# Refining a minibinder against a nucleotidyltransferase family protein

The starting design is a 64-residue minibinder that lays its strands and loops against a nucleotidyltransferase family protein from *Apilactobacillus timberlakei*. All structures and effects on binding described here come from structure prediction, not laboratory measurement.

Target sequence: MSAGTIRNTIWQALEGQKQSIMSDVDIVYYDKKSAKEEENKIEKELYKIDSNYKWQVKNEYYMNKYNFIDQPKFSSLYDAISHFVETPTCVGAYLDKYDNIQLIAPYGIKDLMNLNCMPIPLFIKDNNKLYVYKERMLKKKWKNMFPNLTIYLD

Starting binder sequence: MKITKEEAIKLAKKYKNYQIIDDYVIIKIRKKGKVFQVIIDPNPKKTLKEVEELLKKGENVIIL

This is the structural model for those sequences.
């Protein structure tokens, strides 16, 4: 579980709202040895386990060009998560080999926990990348859902 | 008296599944196949006793 799912649940709790899954449940993994089509098989297995969620499964090895055509291959799941658009979305949770839940947070959780939305540093330094972030913020309209959220545009 | 950072860490070690990120103490609890999280703010508003009570309830994400 990663990205928007974790972000939204924490923001719901901070706003004192009923915690619910509002959108896709995002599952991300990183496996350069697996074909992209394995995403679909994993998604089908998740629907068999629980059909009440809208599962979205992505192998991040194949996702480097999603926002920009010149983005190199990610080196790891951590690297891929660090390239999501805004800092509060750069989070993930996994089960380690001891069956403990571990959080991945390349930029920490301070922005997330304080209802601050900021573009990642890579997007700030390039007007084309910053434009992608700004268009995303206009489309998402998160202030409507989370009234105490502060969205930084630069 | 609000819970101290030392008290939060000591409490987290009793649960064994915890993480510290940006001075937030995150206690992760698995009960009956469900996962619950208690996140203790570095400037908490709860006492040690209140945090202990919430950990026993096993509710969704709780931010303190």
């Amino acid at each position: 579980m990663s990205a928007g799912t974790i972000r939204n649940t924490i923001w719901q709790a901070l706003e004192g709202q009923k915690q619910s899954i509002m959108s896709d449940v995002d599952i991300v993994y990183y496996d350069k040895k697996s074909a992209k089509e394995e995403e679909n098989k994993i998604e089908k297995e998740l629907y068999k386990i629980d059909s009440n969620y809208k599962w979205q499964v992505k192998n991040e090895y194949y996702m480097n060009k999603y926002n920009f055509i010149d983005q190199p291959k990610f080196s790891s799941l951590y690297d891929a998560i660090s390239h999501f658009v805004e800092t509060p979305t750069c989070v993930g949770a996994y089960l380690d080999k001891y069956d403990n839940i571990q959080l991945i947070a390349p930029y920490g959780i301070k922005d997330l926990m304080n209802l601050n939305c900021m573009p990642i540093p890579l997007f700030i330094k390039d007007n084309n990348k910053l434009y992608v972030y700004k268009e995303r913020m206009l489309k998402k309209k998160w202030k409507n859902m989370f009234p105490n959220l502060t969205i930084y545009l630069d | 008296m609000k819970i101290t950072k030392e008290e939060a860490i000591k409490l987290a070690k009793k649960y064994k599944n915890y993480q510290i990120i940006d001075d937030y103490v995150i206690i992760k609890i698995r009960k009956k196949g469900k996962v619950f999280q208690v996140i203790i703010d570095p400037n908490p508003k709860k006492t040690l006793k209140e945090v202990e009570e919430l950990l026993k309830k096993g509710e969704n994400v709780i931010i303190l």

On the binder's first strand, Asn17 rests against target Asn100, Gln19 hydrogen-bonds to the backbone of target Leu103, and Ile21 packs against target Leu103, Gly108 and Ile109. Binder Asp22, in the following loop, hydrogen-bonds to the backbone of target Ile109 and Lys110.

On the second strand, Tyr24 meets target Ile109 and Met113, Ile26 meets target Leu103, and Lys28 lies along target Ile101. Further on, binder Arg30 reaches the backbone of target Asp99, while binder Val35, Ile39 and Ile63 touch target Ile101, Met113 and Leu14, respectively.

Each candidate is made from, and compared with, the best design so far, called the incumbent. All mutations are in the binder.

## 1. I21R/K28I

As for I21R/K28I, the binder is predicted to end up binding far worse. It has no reliable placement on the target. Arginine puts a long, charged side chain where Ile21 meets the nonpolar surface of target Leu103, Gly108 and Ile109, a plausible mismatch. However, Ile28 also cannot supply Lys28's hydrogen bond to the target Ile101 backbone, so the blame cannot be divided. The starting design stays.

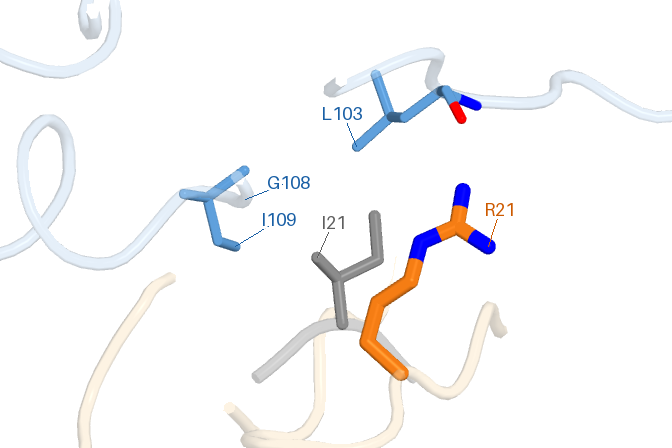
I21R, overlaid on the earlier pose, beside target Leu103, Gly108 and Ile109, with the old side chain gray, the new one orange and target residues blue. In every panel, a dashed line is a polar contact in that particular model; the text goes by what most predictions agree on, which may be fewer bonds.

## 2. I21D/I26M/I39N

It would seem that I21D/I26M/I39N leaves predicted affinity far lower. The model cannot settle on a complex. Aspartate brings charge to the patch under Ile21, flexible methionine replaces Ile26 against target Leu103, and polar asparagine replaces third-strand Ile39 against target Met113. Burying polar groups without partners costs solvation energy, which may explain the decline. The incumbent is unchanged.

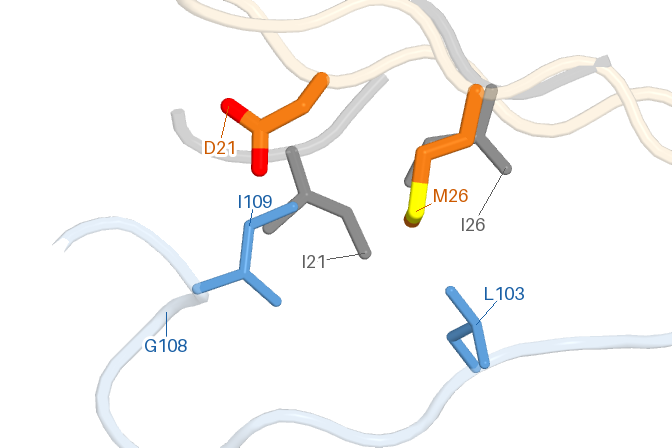
I21D and I26M, overlaid on the earlier pose, near target Leu103, Gly108 and Ile109.

## 3. K28V/V61I

In the K28V/V61I variant, predicted recognition of the target is better. Val28 gives up the lysine's hydrogen bond but still packs against target Ile101, and its branched shape suits a strand. In the binder's tail, Val61 has no consistent contact, whereas the longer Ile61 reaches target Thr9 and Ile10 and hydrogen-bonds through its backbone to target Gln19. Either mutation could be responsible, and both enter the new incumbent.

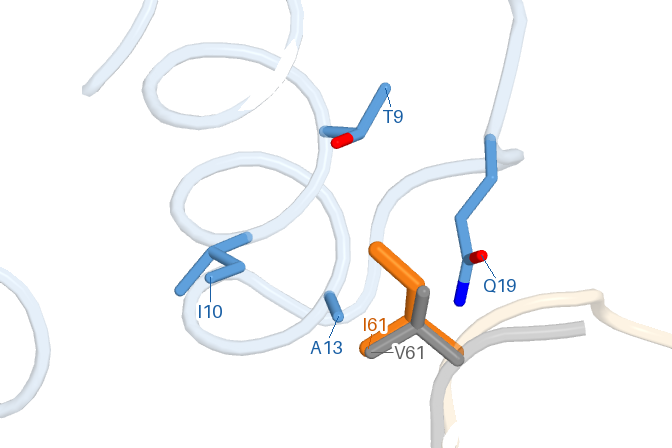
V61I with target Thr9, Ile10, Ala13 and Gln19.

## 4. N17Y

Our model estimates that N17Y diminishes binding. In the incumbent, Asn17 packs against target Asn100 and Ile101 and hydrogen-bonds to the Ile101 backbone. Tyrosine retains only the Asn100 contact. This single mutation suggests that a compact amide fits beside the target strand better than a bulky ring, whose hydroxyl lies much farther out. Asn17 stays.

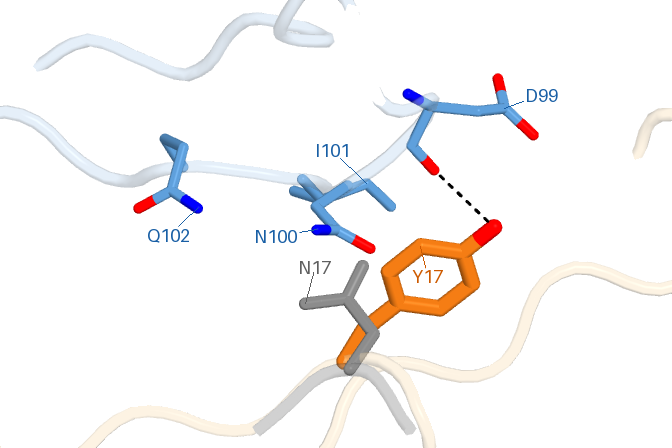
N17Y beside target Asp99, Asn100, Ile101 and Gln102.

## 5. P44S

P44S in the binder is expected to raise affinity for the target. Neither proline nor serine at this loop position makes a lasting contact. Elsewhere, binder Lys16 gains a hydrogen bond to the backbone of target Tyr98, while binder Ile61 loses touch with target Ile10. Removing proline's backbone constraint may let the binder settle differently, but the contacts offer no direct explanation. Ser44 is carried forward.

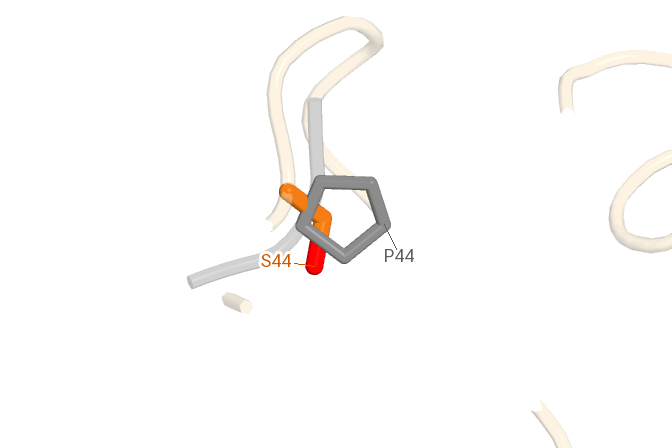
P44S, with no target residue close enough to be drawn.

## 6. V28F/I62V/L64N

As a result of V28F/I62V/L64N, computed affinity decreases. Phe28 packs against target Ile101, as valine does. Where the old tail residues have no regular contacts, Val62 meets target Leu14 and Met113, and Asn64 grazes Leu14. Binder Ile39 also reaches target Ile10.

Against these gains, binder Lys16 loses its contacts with target Tyr98 and Asn100, and binder Asp22 stops packing against target Gly108. New contacts in one place may thus come at a cost in another. The incumbent stands.

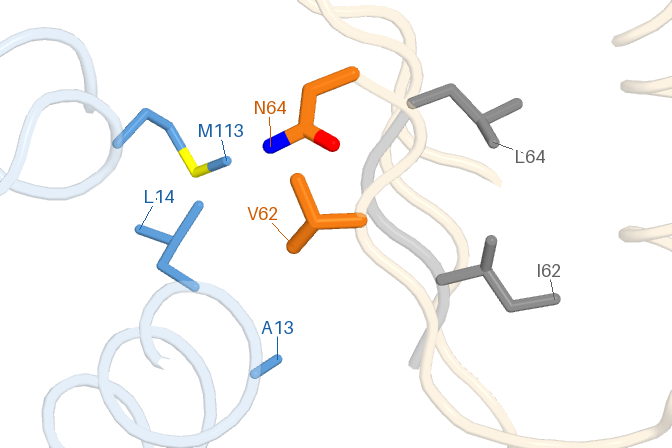
I62V and L64N near target Ala13, Leu14 and Met113.

## 7. I62V/L64N

As for I62V/L64N, the binder is modelled as binding far worse. Val62 again meets target Leu14 and Met113, Asn64 brushes Leu14, and the same Lys16 and Asp22 contacts disappear. Those losses therefore do not require Phe28. Since the previous candidate differs only in having Phe28 and declines less, the ring appears helpful in this setting. Neither tail mutation is adopted here.

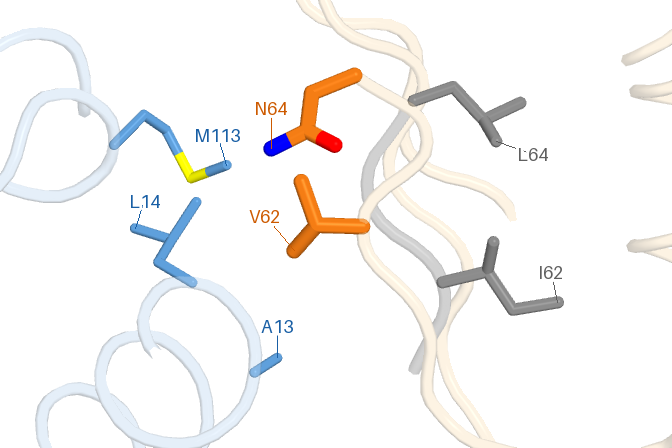
I62V and L64N with target Ala13, Leu14 and Met113.

## 8. I21V/I39M

It would seem that I21V/I39M leaves modelled affinity much lower. No dependable binding arrangement emerges, although both replacements are hydrophobic. Valine offers one carbon fewer to target Leu103, Gly108 and Ile109, while methionine removes the branching of Ile39 beside target Met113. Shape probably matters as well as hydrophobicity at one or both sites. Both isoleucines remain.

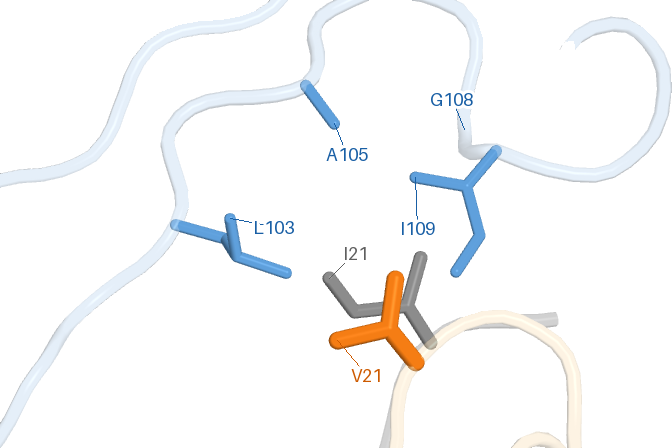
I21V near target Leu103, Ala105, Gly108 and Ile109.

## 9. V28F/F36P/L64N

In the V28F/F36P/L64N variant, computed recognition of the target improves. Phe28 reaches target Leu103 as well as Ile101, covering more nonpolar surface than valine. Loop position 36 stays clear of the target with either residue, and Asn64 only skims target Leu14.

Binder Ile62 now packs against target Ala13, Leu14 and Met113, although binder Lys16, Asp22 and Ile61 lose packing against target Asn100, Gly108 and Thr9, respectively. A benefit from Phe28 would agree with candidates 6 and 7, but Pro36 could also contribute by stiffening its loop. All three mutations join the incumbent.

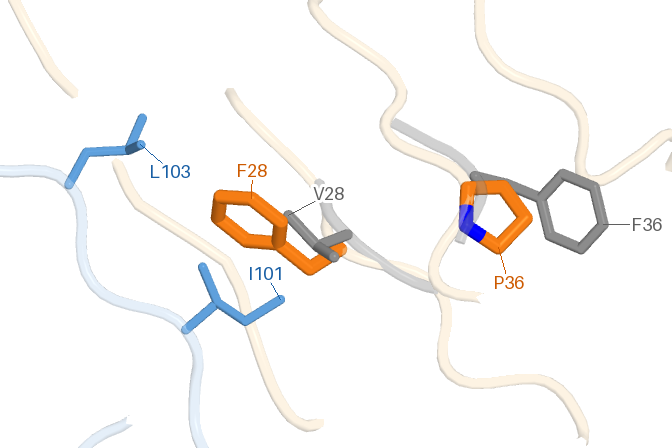
V28F and F36P, with target Ile101 and Leu103.

## 10. N17H/I39Q/I62E

Our model estimates that N17H/I39Q/I62E sharply diminishes binding. The binder's position becomes uncertain. Histidine replaces the amide that bonds to the target Ile101 backbone, glutamine puts a polar group beside target Met113, and glutamate brings charge to the surface of target Ala13, Leu14 and Met113. Any of these could be costly, and none is kept.

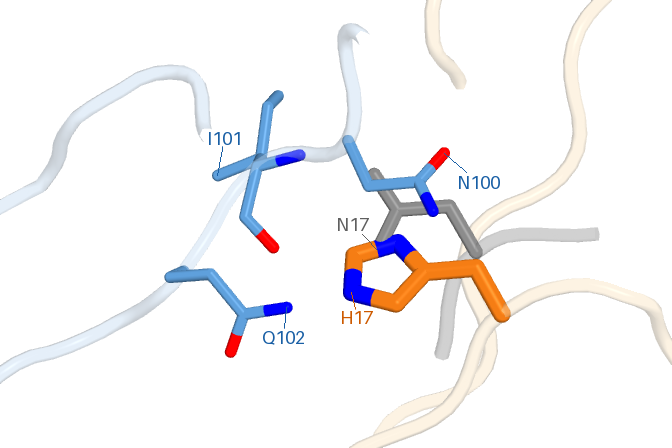
N17H beside target Asn100, Ile101 and Gln102.

## 11. Y24L/V35A

Y24L/V35A in the binder is expected to lower affinity greatly. The prediction yields no convincing complex. In the incumbent, Tyr24 packs against target Ile109 and Met113 and hydrogen-bonds to target Asn114; leucine has neither its broad ring nor its hydroxyl. Alanine also trims the side chain with which Val35 touches target Ile101. Reduced coverage at either site is a likely cause, and the incumbent is retained.

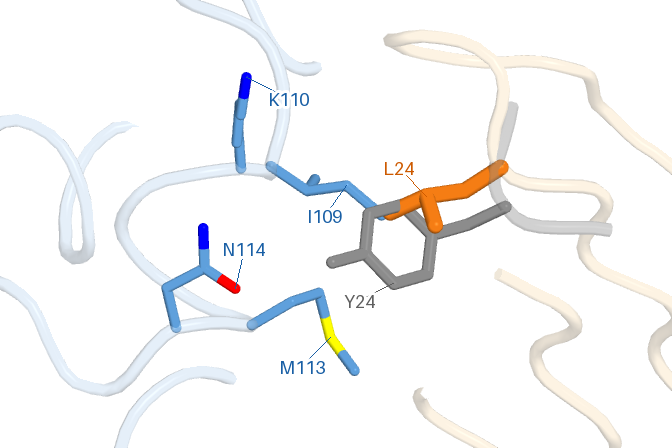
Y24L with target Ile109, Lys110, Met113 and Asn114.

## 12. Q19E/D22Q

As a result of Q19E/D22Q, predicted affinity decreases steeply. The binder cannot be placed with confidence. Binder Gln19 bonds to the target Leu103 backbone, and glutamate lacks its side-chain hydrogen-bond donor. Asp22 bonds to the backbone of target Ile109 and Lys110 at the start of a helix, where exposed NH groups often favor a short, negative side chain. Glutamine is longer and neutral. Either mutation may spoil a backbone contact, and both are discarded.

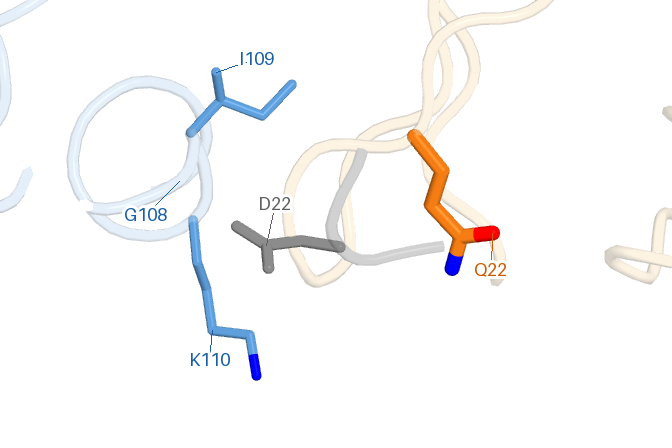
D22Q, overlaid on the earlier pose, beside target Gly108, Ile109 and Lys110.

## 13. K16R/I21A/F28N

As for K16R/I21A/F28N, the binder is predicted to bind much more weakly. No trustworthy pose remains. Lys16 only brushes target Tyr98, Asp99 and Asn100, and arginine preserves its charge. The likelier causes are Ala21, which removes most of the side chain facing target Leu103, Gly108 and Ile109, and Asn28, which replaces the ring over target Ile101 and Leu103 with a small amide. The incumbent holds.

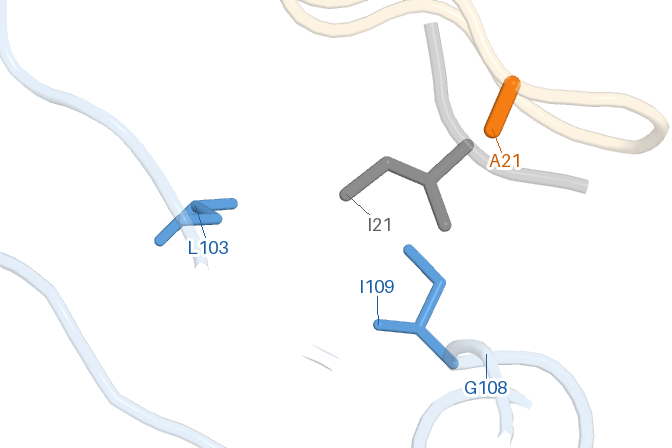
I21A, overlaid on the earlier pose, near target Leu103, Gly108 and Ile109.

## 14. Q37I/I62V

It would seem that Q37I/I62V leaves predicted affinity higher. Position 37 has no persistent target contact before or after, though isoleucine may stabilize the third strand. Val62 keeps target Leu14 and Met113 but releases Ala13, and binder Ile26 gains target Ile109.

The contacts do not clearly explain the improvement. Val62 and Asn64 also occur together in candidates 6 and 7, so their effect may depend on the surrounding sequence, or Ile37 may offset a cost. Both mutations pass into the incumbent.

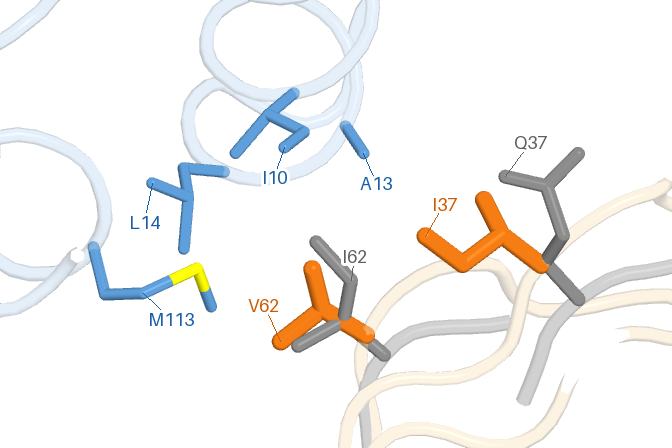
I62V and Q37I, with target Ile10, Ala13, Leu14 and Met113.

## 15. F28Y/R30L/I39V

In the F28Y/R30L/I39V variant, modelled recognition of the target is far poorer. Tyr28 preserves the packing against target Ile101. Leu30, however, loses everything the arginine provides: a salt bridge and backbone hydrogen bond with target Asp99, and packing against Ile101. Val39 keeps target Met113 but no longer reaches Ile10. The lost charge pair is the most conspicuous suspect, though it is not tested alone. The candidate is set aside.

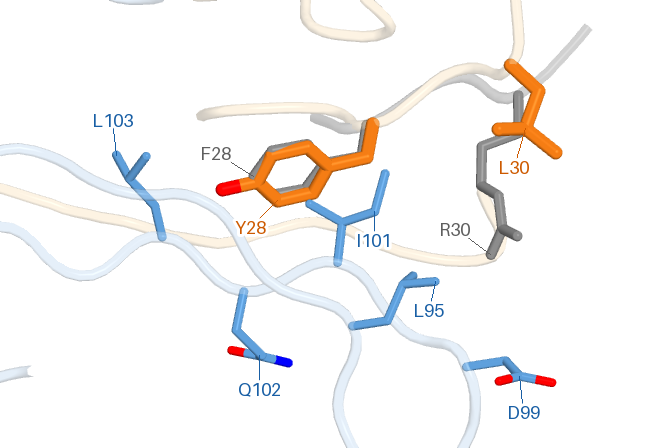
R30L and F28Y near target Leu95, Asp99, Ile101, Gln102 and Leu103.

## 16. I21T/D22E

Our model estimates that I21T/D22E greatly diminishes binding. Threonine, smaller and more polar, fails to hold target Leu103, Gly108 and Ile109. Glutamate keeps the negative charge but loses the bonds to the Ile109 and Lys110 backbone, perhaps because it is too long.

Binder Gln19 also leaves target Leu103, and binder Arg30 loses its bond to the target Asp99 backbone. New contacts from binder Phe28, Arg30 and Val35 to target Leu103, Leu95 and Met1, respectively, suggest a shifted binder. Neither mutation is kept.

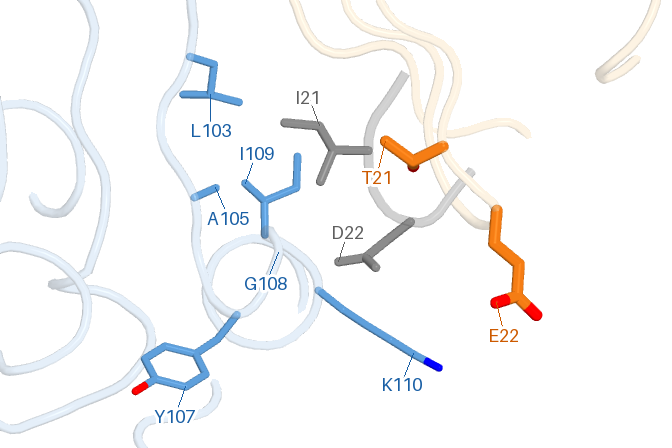
I21T and D22E with target Leu103, Ala105, Tyr107, Gly108, Ile109 and Lys110.

## The final design

Candidate 14 is the best overall. It carries K28F/F36P/Q37I/P44S/V61I/I62V/L64N, has a confidently modelled interface, and is predicted to bind far better than the starting design.

Final binder sequence: MKITKEEAIKLAKKYKNYQIIDDYVIIFIRKKGKVPIVIIDPNSKKTLKEVEELLKKGENIVIN

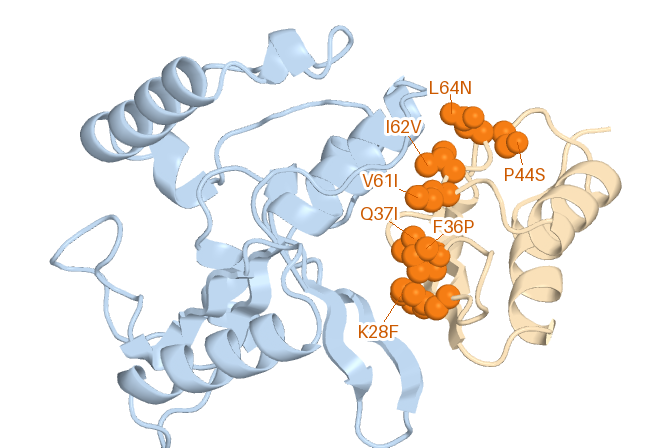
The final complex, with the target pale blue, the binder pale orange and side chains that differ from the start shown as orange spheres.

## What this target wants from a binder

The predictions favor closely fitted nonpolar side chains. Binder Ile21 covers target Leu103, Gly108 and Ile109, with binder Tyr24 and Ile26 also against Ile109. Binder Ile39 spans target Ile10 and Met113. Every candidate altering Ile21 or Ile39 is predicted to bind far worse, even with conservative replacements, although each carries other mutations too. An aromatic ring at binder position 28 suits target Ile101, and aliphatic residues at 61 and 62 suit target Ala13, Leu14 and Met113.

The predictions also favor polar groups matched to the target backbone: amides at binder positions 17 and 19 for target Ile101 and Leu103, a short carboxylate at 22 for target Ile109 and Lys110, and arginine at 30, which also pairs with the charge of target Asp99.

They disfavor a bulky ring at 17 and, less directly, charged or undersized residues on the nonpolar patches and changes to the length or charge of the backbone-binding side chains. Positions away from the interface, such as 44, can still improve predicted binding.